Q: How can a small protein grip a surface that mixes charged side chains, nonpolar patches and exposed backbone, when every polar group it buries must give up water? The target is the ribonuclease VapC9 from Euryarchaeota.

Target sequence: MASYRDGRPDRVTVLIDANALMAQLQFRIDIFAELTECIGAFEPVLLDCVRDELRGLAASHGKEGSSARSALMLAERCTLAETGLFRGSVDEKILYYASTHGCMVFTNDRDLRTILLAQGIPVISLAGKQRLEVYRN

Starting minibinder: SKEEIKEEAKELARNIVNYLAQPKSEKTEKKIERLAEELKKLREKHPEILKGVERKPRIILTDKEEAEILKSAGFQVIQKGKNTYLVESLKFQ

Here is the predicted structure of the unmutated complex.
Amino acid sequence: MASYRDGRPDRVTVLIDANALMAQLQFRIDIFAELTECIGAFEPVLLDCVRDELRGLAASHGKEGSSARSALMLAERCTLAETGLFRGSVDEKILYYASTHGCMVFTNDRDLRTILLAQGIPVISLAGKQRLEVYRN
Amino acid sequence: SKEEIKEEAKELARNIVNYLAQPKSEKTEKKIERLAEELKKLREKHPEILKGVERKPRIILTDKEEAEILKSAGFQVIQKGKNTYLVESLKFQ
Repeated sequence: MASYRDGRPDRVTVLIDANALMAQLQFRIDIFAELTECIGAFEPVLLDCVRDELRGLAASHGKEGSSARSALMLAERCTLAETGLFRGSVDEKILYYASTHGCMVFTNDRDLRTILLAQGIPVISLAGKQRLEVYRN
Repeated sequence: SKEEIKEEAKELARNIVNYLAQPKSEKTEKKIERLAEELKKLREKHPEILKGVERKPRIILTDKEEAEILKSAGFQVIQKGKNTYLVESLKFQ
């Protein structure tokens, strides 16, 4: 009993990308349940710039707009984080925040995953039908 | 009890996966090494109780020493390329 207390980690902070939130409707998967199954307790974080991106997409018609509106509902379950004065693209802000706050990133974008892994940031992605995979360098 | 020992092994495995989900650092690597050693010792102490216990994390990593540590703790590790290792599951044999 006592020995496993020394190894108990704090909750993992997971920075969630727009495409990961949109995946819930797109692939009919409960992304928060799948994250819990994969890594246990975690704190979901959403950057203000990612929320803004979703708001822009939510105005469109069709499946993309529907997925973005669904993602915005899920965003209510995330801790909102402000990117402040940092200037850059959404991807650059994700990289900066993750590197300075010690979090992993949930994204389905392979290019972003490659960049994150090159900087030692673990990535979780949807793989195959309805399972998550953890990538680590 | 038998159930408590199984749960301890599952908790150790879960905590190892959780540290693997954090950015790599000397601190997290030491915790992974220590937890892996604890799991190895628990398996050596209770092999019949833990036989057949399984978890199915799917982890793709590039660090050979991490792969060897996980393998020693009971994870199934398959080398997929020169520097790529797939950690399929934890199965105690």

A: It needs to replace that water with suitable partners. Here the binder's first helix lies against target P9, its second strand pairs with target V134 and R136, and its E29 and E66 form salt bridges with that arginine. All structures and binding changes are computed, not measured. Each mutant is compared with the template, the best design so far.

Q: Is L61→V + E66→D in the binder harmful or helpful?

A: Very harmful, apparently: no reliable complex is predicted. In the template, strand residue L61 grazes target R136, while E66 reaches it from the third helix. Aspartate keeps the charge but may be too short, although the valine could share the blame.

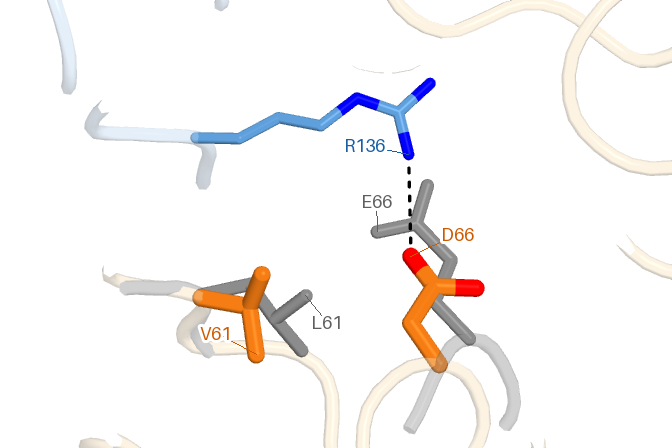
L61→V + E66→D beside target R136, with old side chains gray, new ones orange and target residues blue. Only one of the repeated predictions is pictured each time, with dashes for its possible hydrogen bonds; some don't hold up in repeat predictions, and the text doesn't count them.

Q: Is Y19→L + L20→R + I59→S expected to keep, gain or lose binding?

A: Likely to lose a great deal, with no convincing placement. In the template's first helix, Y19 rests on target P9, and L20 lies against target R136 and hydrogen-bonds to it through the backbone. Binder I59 skims target V134. An arginine next to R136 might be repelled, but its effect is not isolated.

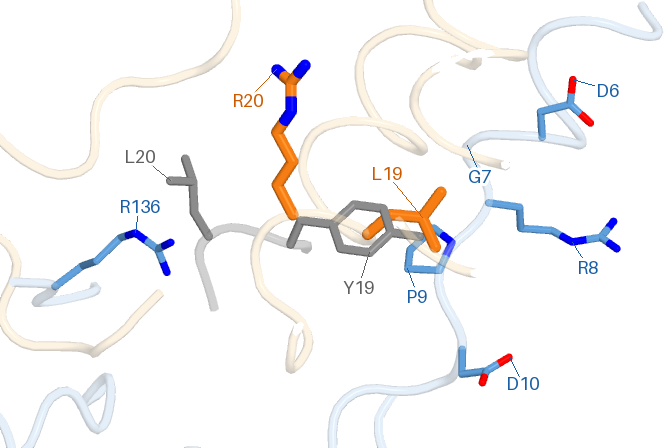
Y19→L + L20→R laid onto the template's pose, near target D6 through D10 and R136.

Q: Which better describes K31→R + R34→N + E66→Y: a stronger binder than the template, or a weaker one?

A: A weaker one, by prediction. Binder positions 31 and 34, in the second helix, make little or no contact either way. Y66 lies against target R136 but cannot form a salt bridge, and binder E29's bridge to it also disappears, as does binder K24's bond to target N137. Lost charge pairing is a plausible cause.

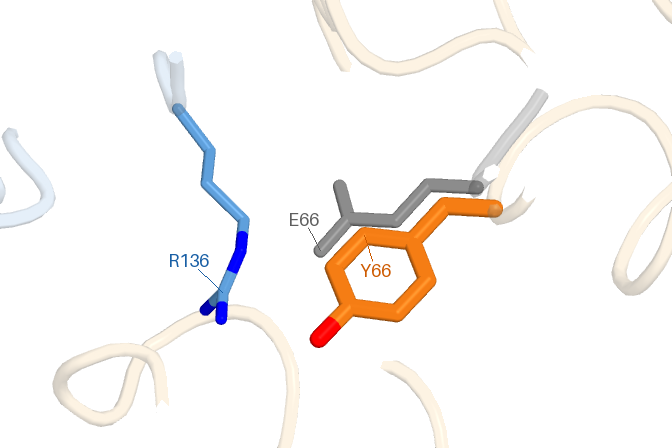
E66→Y beside target R136.

Q: Does P23→F + I60→E weaken binding?

A: No, predicted binding looks about the same, so the template stays. Binder F23 extends a loop contact with target G102 to G120 and I121. Binder E60 preserves the strand pairing and the contact with target Y135, but approaches the negative target E133. Binder E11 also gains a salt bridge with target R8, so gains and costs may cancel.

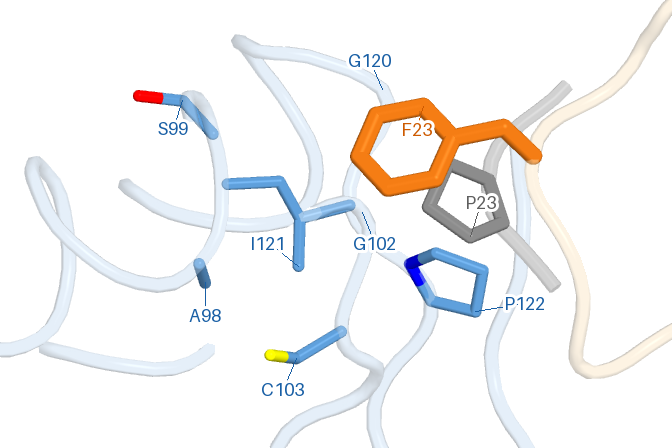
P23→F near target G102, G120, I121 and P122.

Q: Describe how L20→N + E38→D + R58→E binds compared with the template.

A: It is predicted to bind far more weakly, with no dependable arrangement. Binder R58 pairs with target E133 despite the nearby target R131, so glutamate could turn that attraction into repulsion. The mutant also gives up the leucine against target R136. Binder E38 has no lasting contact in this template.

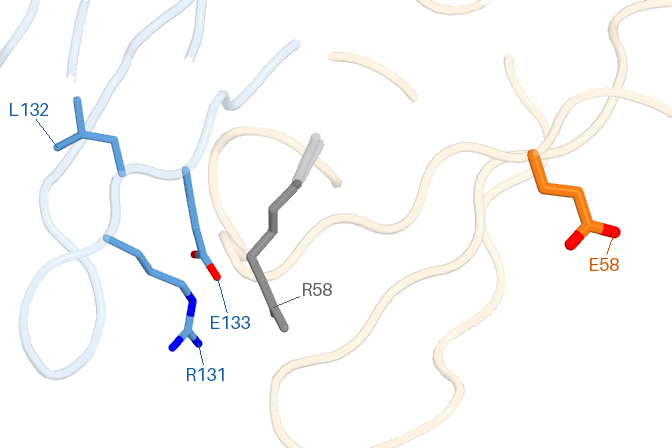
R58→E laid onto the template's pose, near target R131, L132 and E133.

Q: Is L20→K + Q22→R harmful or helpful?

A: Very harmful, apparently, as the prediction settles on no trustworthy complex. Binder L20 and loop residue Q22 both use their backbones to bond with target R136. Added positive charge nearby, or the loss of leucine's nonpolar surface, may unsettle that stretch.

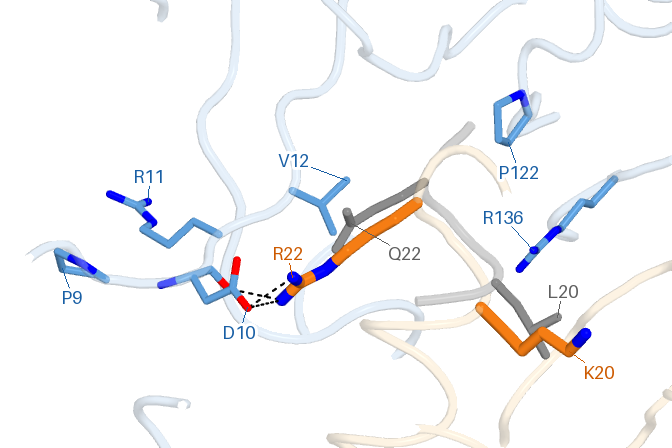
L20→K + Q22→R near target D10, V12 and R136.

Q: Should N18→D + E29→L keep, gain or lose binding?

A: It is expected to lose heavily, and its position on the target is uncertain. Binder N18 touches target P9 and hydrogen-bonds to the backbone of target I39. Aspartate lacks asparagine's side-chain donor, while leucine cannot replace E29's salt bridge to target R136. Either loss could matter.

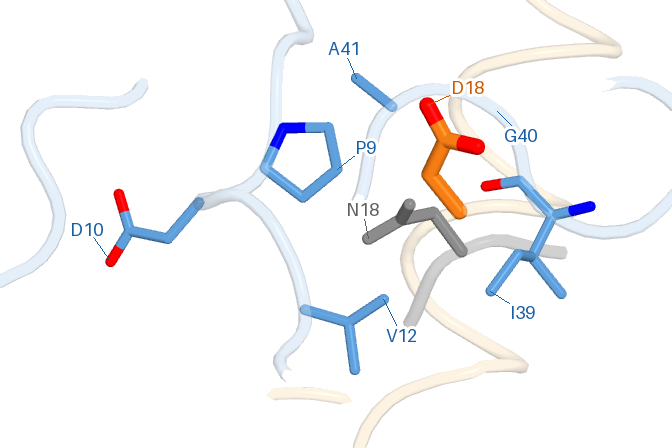
N18→D near target P9, I39, G40 and A41.

Q: Is Y19→W + I59→V a stronger binder than the template, or a weaker one?

A: A weaker one, as modelled. Binder W19 keeps target P9, adds R8 and bonds to the backbone of G7, while binder V59 sits more firmly against target V134. These added contacts do not explain the decline.

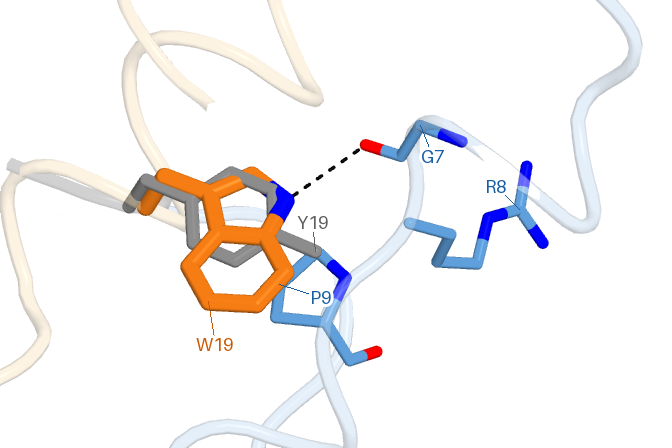
Y19→W beside target G7, R8 and P9.

Q: Does R34→V + I60→V + D63→Q weaken binding?

A: Yes, it is predicted to. Binder V60 retains the strand pairing and the contact with target Y135, V34 stays off the interface, and loop residue Q63 only brushes target N137. Binder K91 even gains a salt bridge with target E37. Valine might cover Y135 less well, but the contacts show no clear cause.

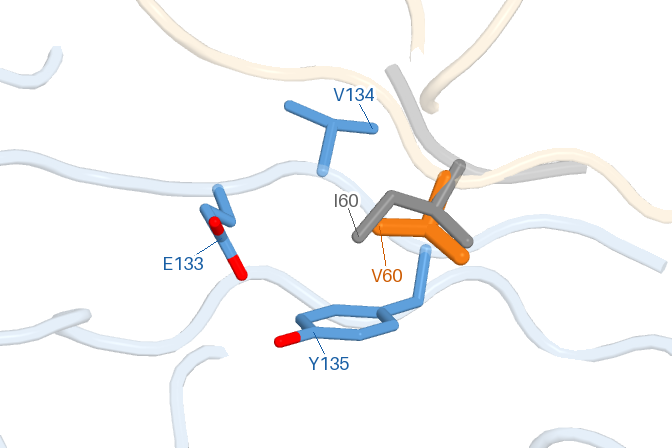
I60→V beside target E133, V134 and Y135.

Q: How does N15→H + K24→W bind compared with the template?

A: Far more weakly in the prediction, which finds no credible fit. Binder N15 sits on target P9, and binder K24 bonds from its loop to the backbone of target N137. Bulky rings may be hard to accommodate at either spot.

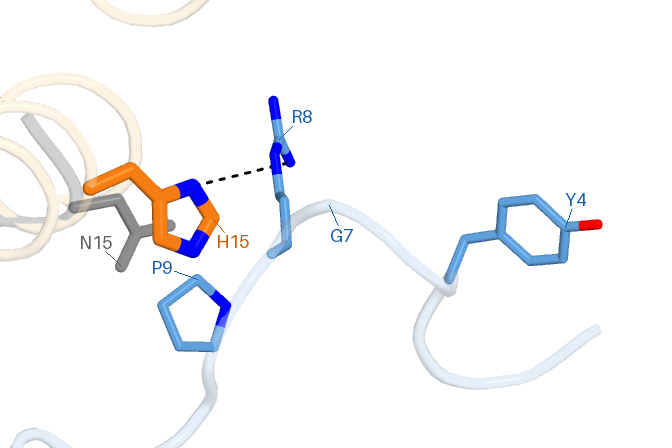
N15→H near target Y4, G7, R8 and P9.

Q: Is N15→D + Q22→R harmful or helpful?

A: Helpful, the prediction suggests, and this becomes the template. Binder D15 keeps target P9 and forms salt bridges with R5 and R8, a natural match for that basic loop. Binder R22 retains its backbone bond to target R136, adds one to the backbone of D10 and leans on V12. Binder N18 also reaches the backbone of target A41. Neither substitution earns sole credit, but L20→K now looks the likelier culprit in the earlier mutant with R22.

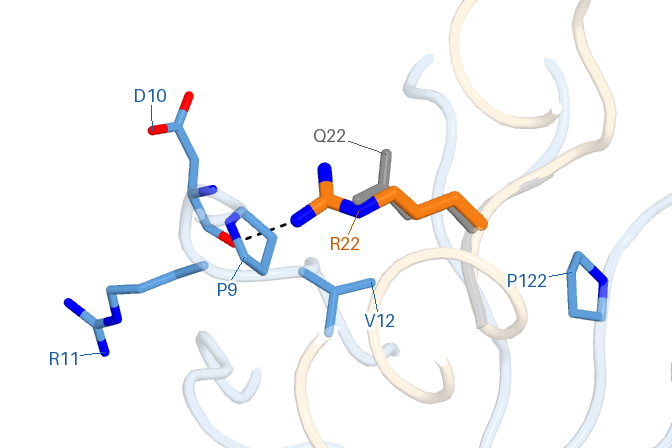
Q22→R near target P9, D10, R11 and V12.

Q: Is L12→I + P57→A expected to keep, gain or lose binding?

A: Likely to gain, and both substitutions carry forward. In the binder's first helix, I12 touches target R5 as leucine does. Loop residue A57 gives up proline's contact with target C38, and binder I60 loses touch with target E133. The contacts leave the gain unexplained.

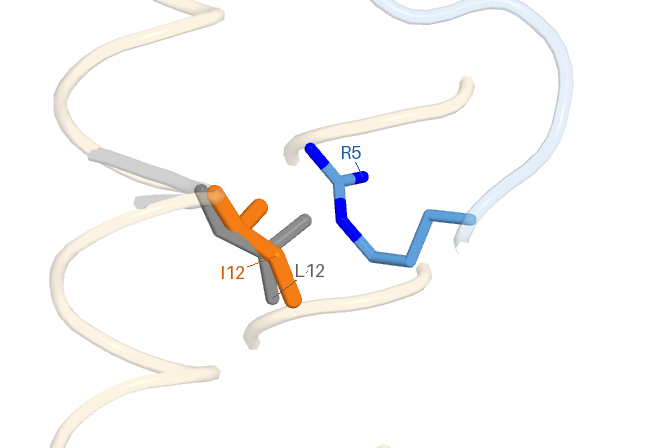
L12→I beside target R5.

Q: Which describes K2→E + R55→H: stronger than the template, or weaker?

A: Weaker, by prediction. In the binder's first strand, R55 bonds to the backbone of target E37, whereas the shorter histidine only skims E37 and C38. Binder I12 also leaves target R5, and either loss may contribute. Binder position 2 has no stable contact either way.

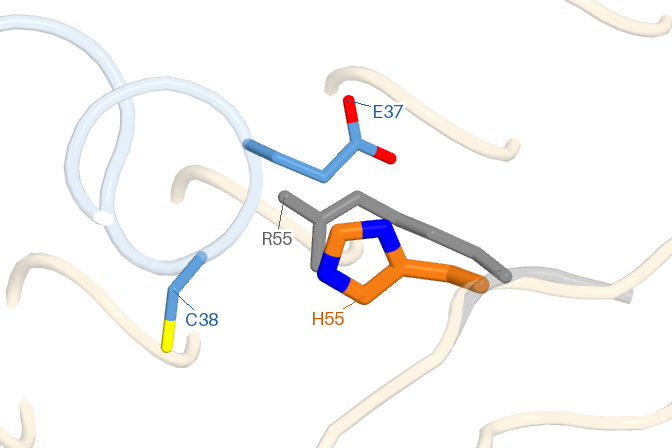
R55→H beside target E37 and C38.

Q: Does R55→H + E65→K weaken binding?

A: Yes, in the prediction. Binder H55 has no lasting contact to replace arginine's hydrogen bond, and position 65, in the third helix, stays off the target. Binder I12 again leaves target R5. A new salt bridge from binder E11 to target R8 seems insufficient to compensate.

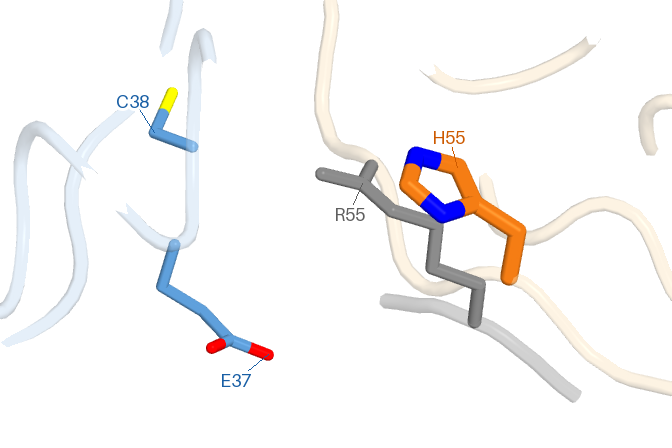
R55→H near target E37 and C38.

Q: Describe how K2→E + R55→H + I78→K binds compared with the template.

A: It is modelled to bind more weakly. Binder H55 only grazes target E37 and C38, while binder positions 2 and 78 remain out of contact. Binder E11 gains target R8, but target R5 loses its contact with binder I12 and its salt bridges with binder D15 and E38, which may be the greater cost.

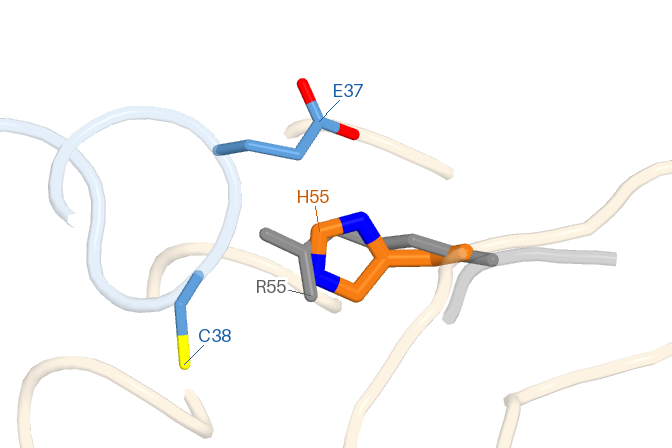
R55→H with target E37 and C38.

Q: Is R55→H + K71→A + S89→P harmful or helpful?

A: Helpful, as predicted, and all three are kept. Here binder H55 bonds to the backbones of target E37 and C38 and nestles against C38. Binder loop residue P89 newly meets target R131, while position 71 stays off the interface. Binder E11 and R14 gain salt bridges with target R8 and E37, though binder P23 and R58 stop packing against target P122 and R131, respectively. Since H55 also appears in three weaker mutants, its value seems to depend on the accompanying substitutions.

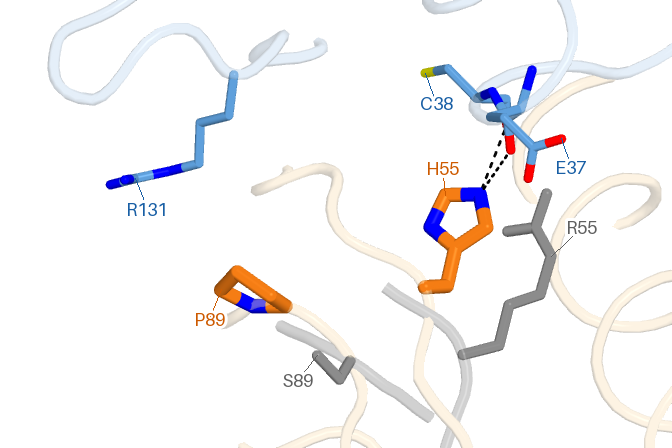
R55→H + S89→P near target E37, C38 and R131.

Q: Which design is best overall?

A: That one, which is predicted to bind far better than the start. It carries L12→I + N15→D + Q22→R + R55→H + P57→A + K71→A + S89→P.

Final sequence: SKEEIKEEAKEIARDIVNYLARPKSEKTEKKIERLAEELKKLREKHPEILKGVEHKARIILTDKEEAEILASAGFQVIQKGKNTYLVEPLKFQ

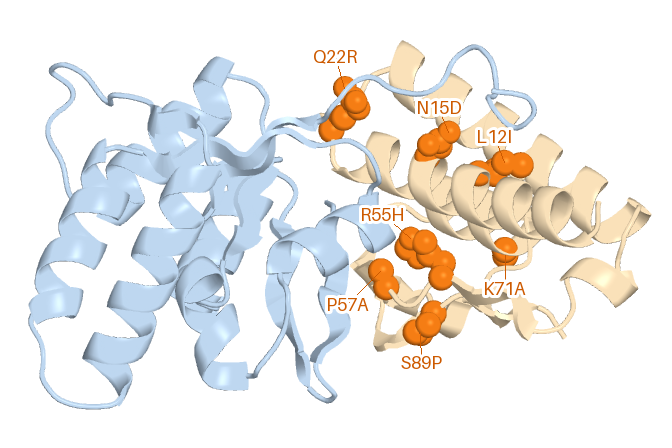
The final complex, with the target pale blue, the binder pale orange and side chains that differ from the start as orange spheres.

Q: What does this target want from a binder?

A: The predictions favor a strand whose backbone, at binder positions 58, 60 and 62, pairs with target L132, V134 and R136, with R58 facing target E133 and I60 covering target Y135. Around target R136, they favor leucine at binder position 20 and glutamates at 29 and 66. Acidic residues at binder positions 11, 15 and 38 suit target R5 and R8, while binder N18, R22 and, in the right company, H55 offer hydrogen bonds to exposed target backbone.

They disfavor mutants with polar or positive replacements for binder L20, a reversed charge at 58, lost glutamates at 29 or 66, aspartate at 18, or rings at 15 and 24. Because every substitution comes with others, these preferences remain inferences, and extra contacts alone do not ensure better predicted binding.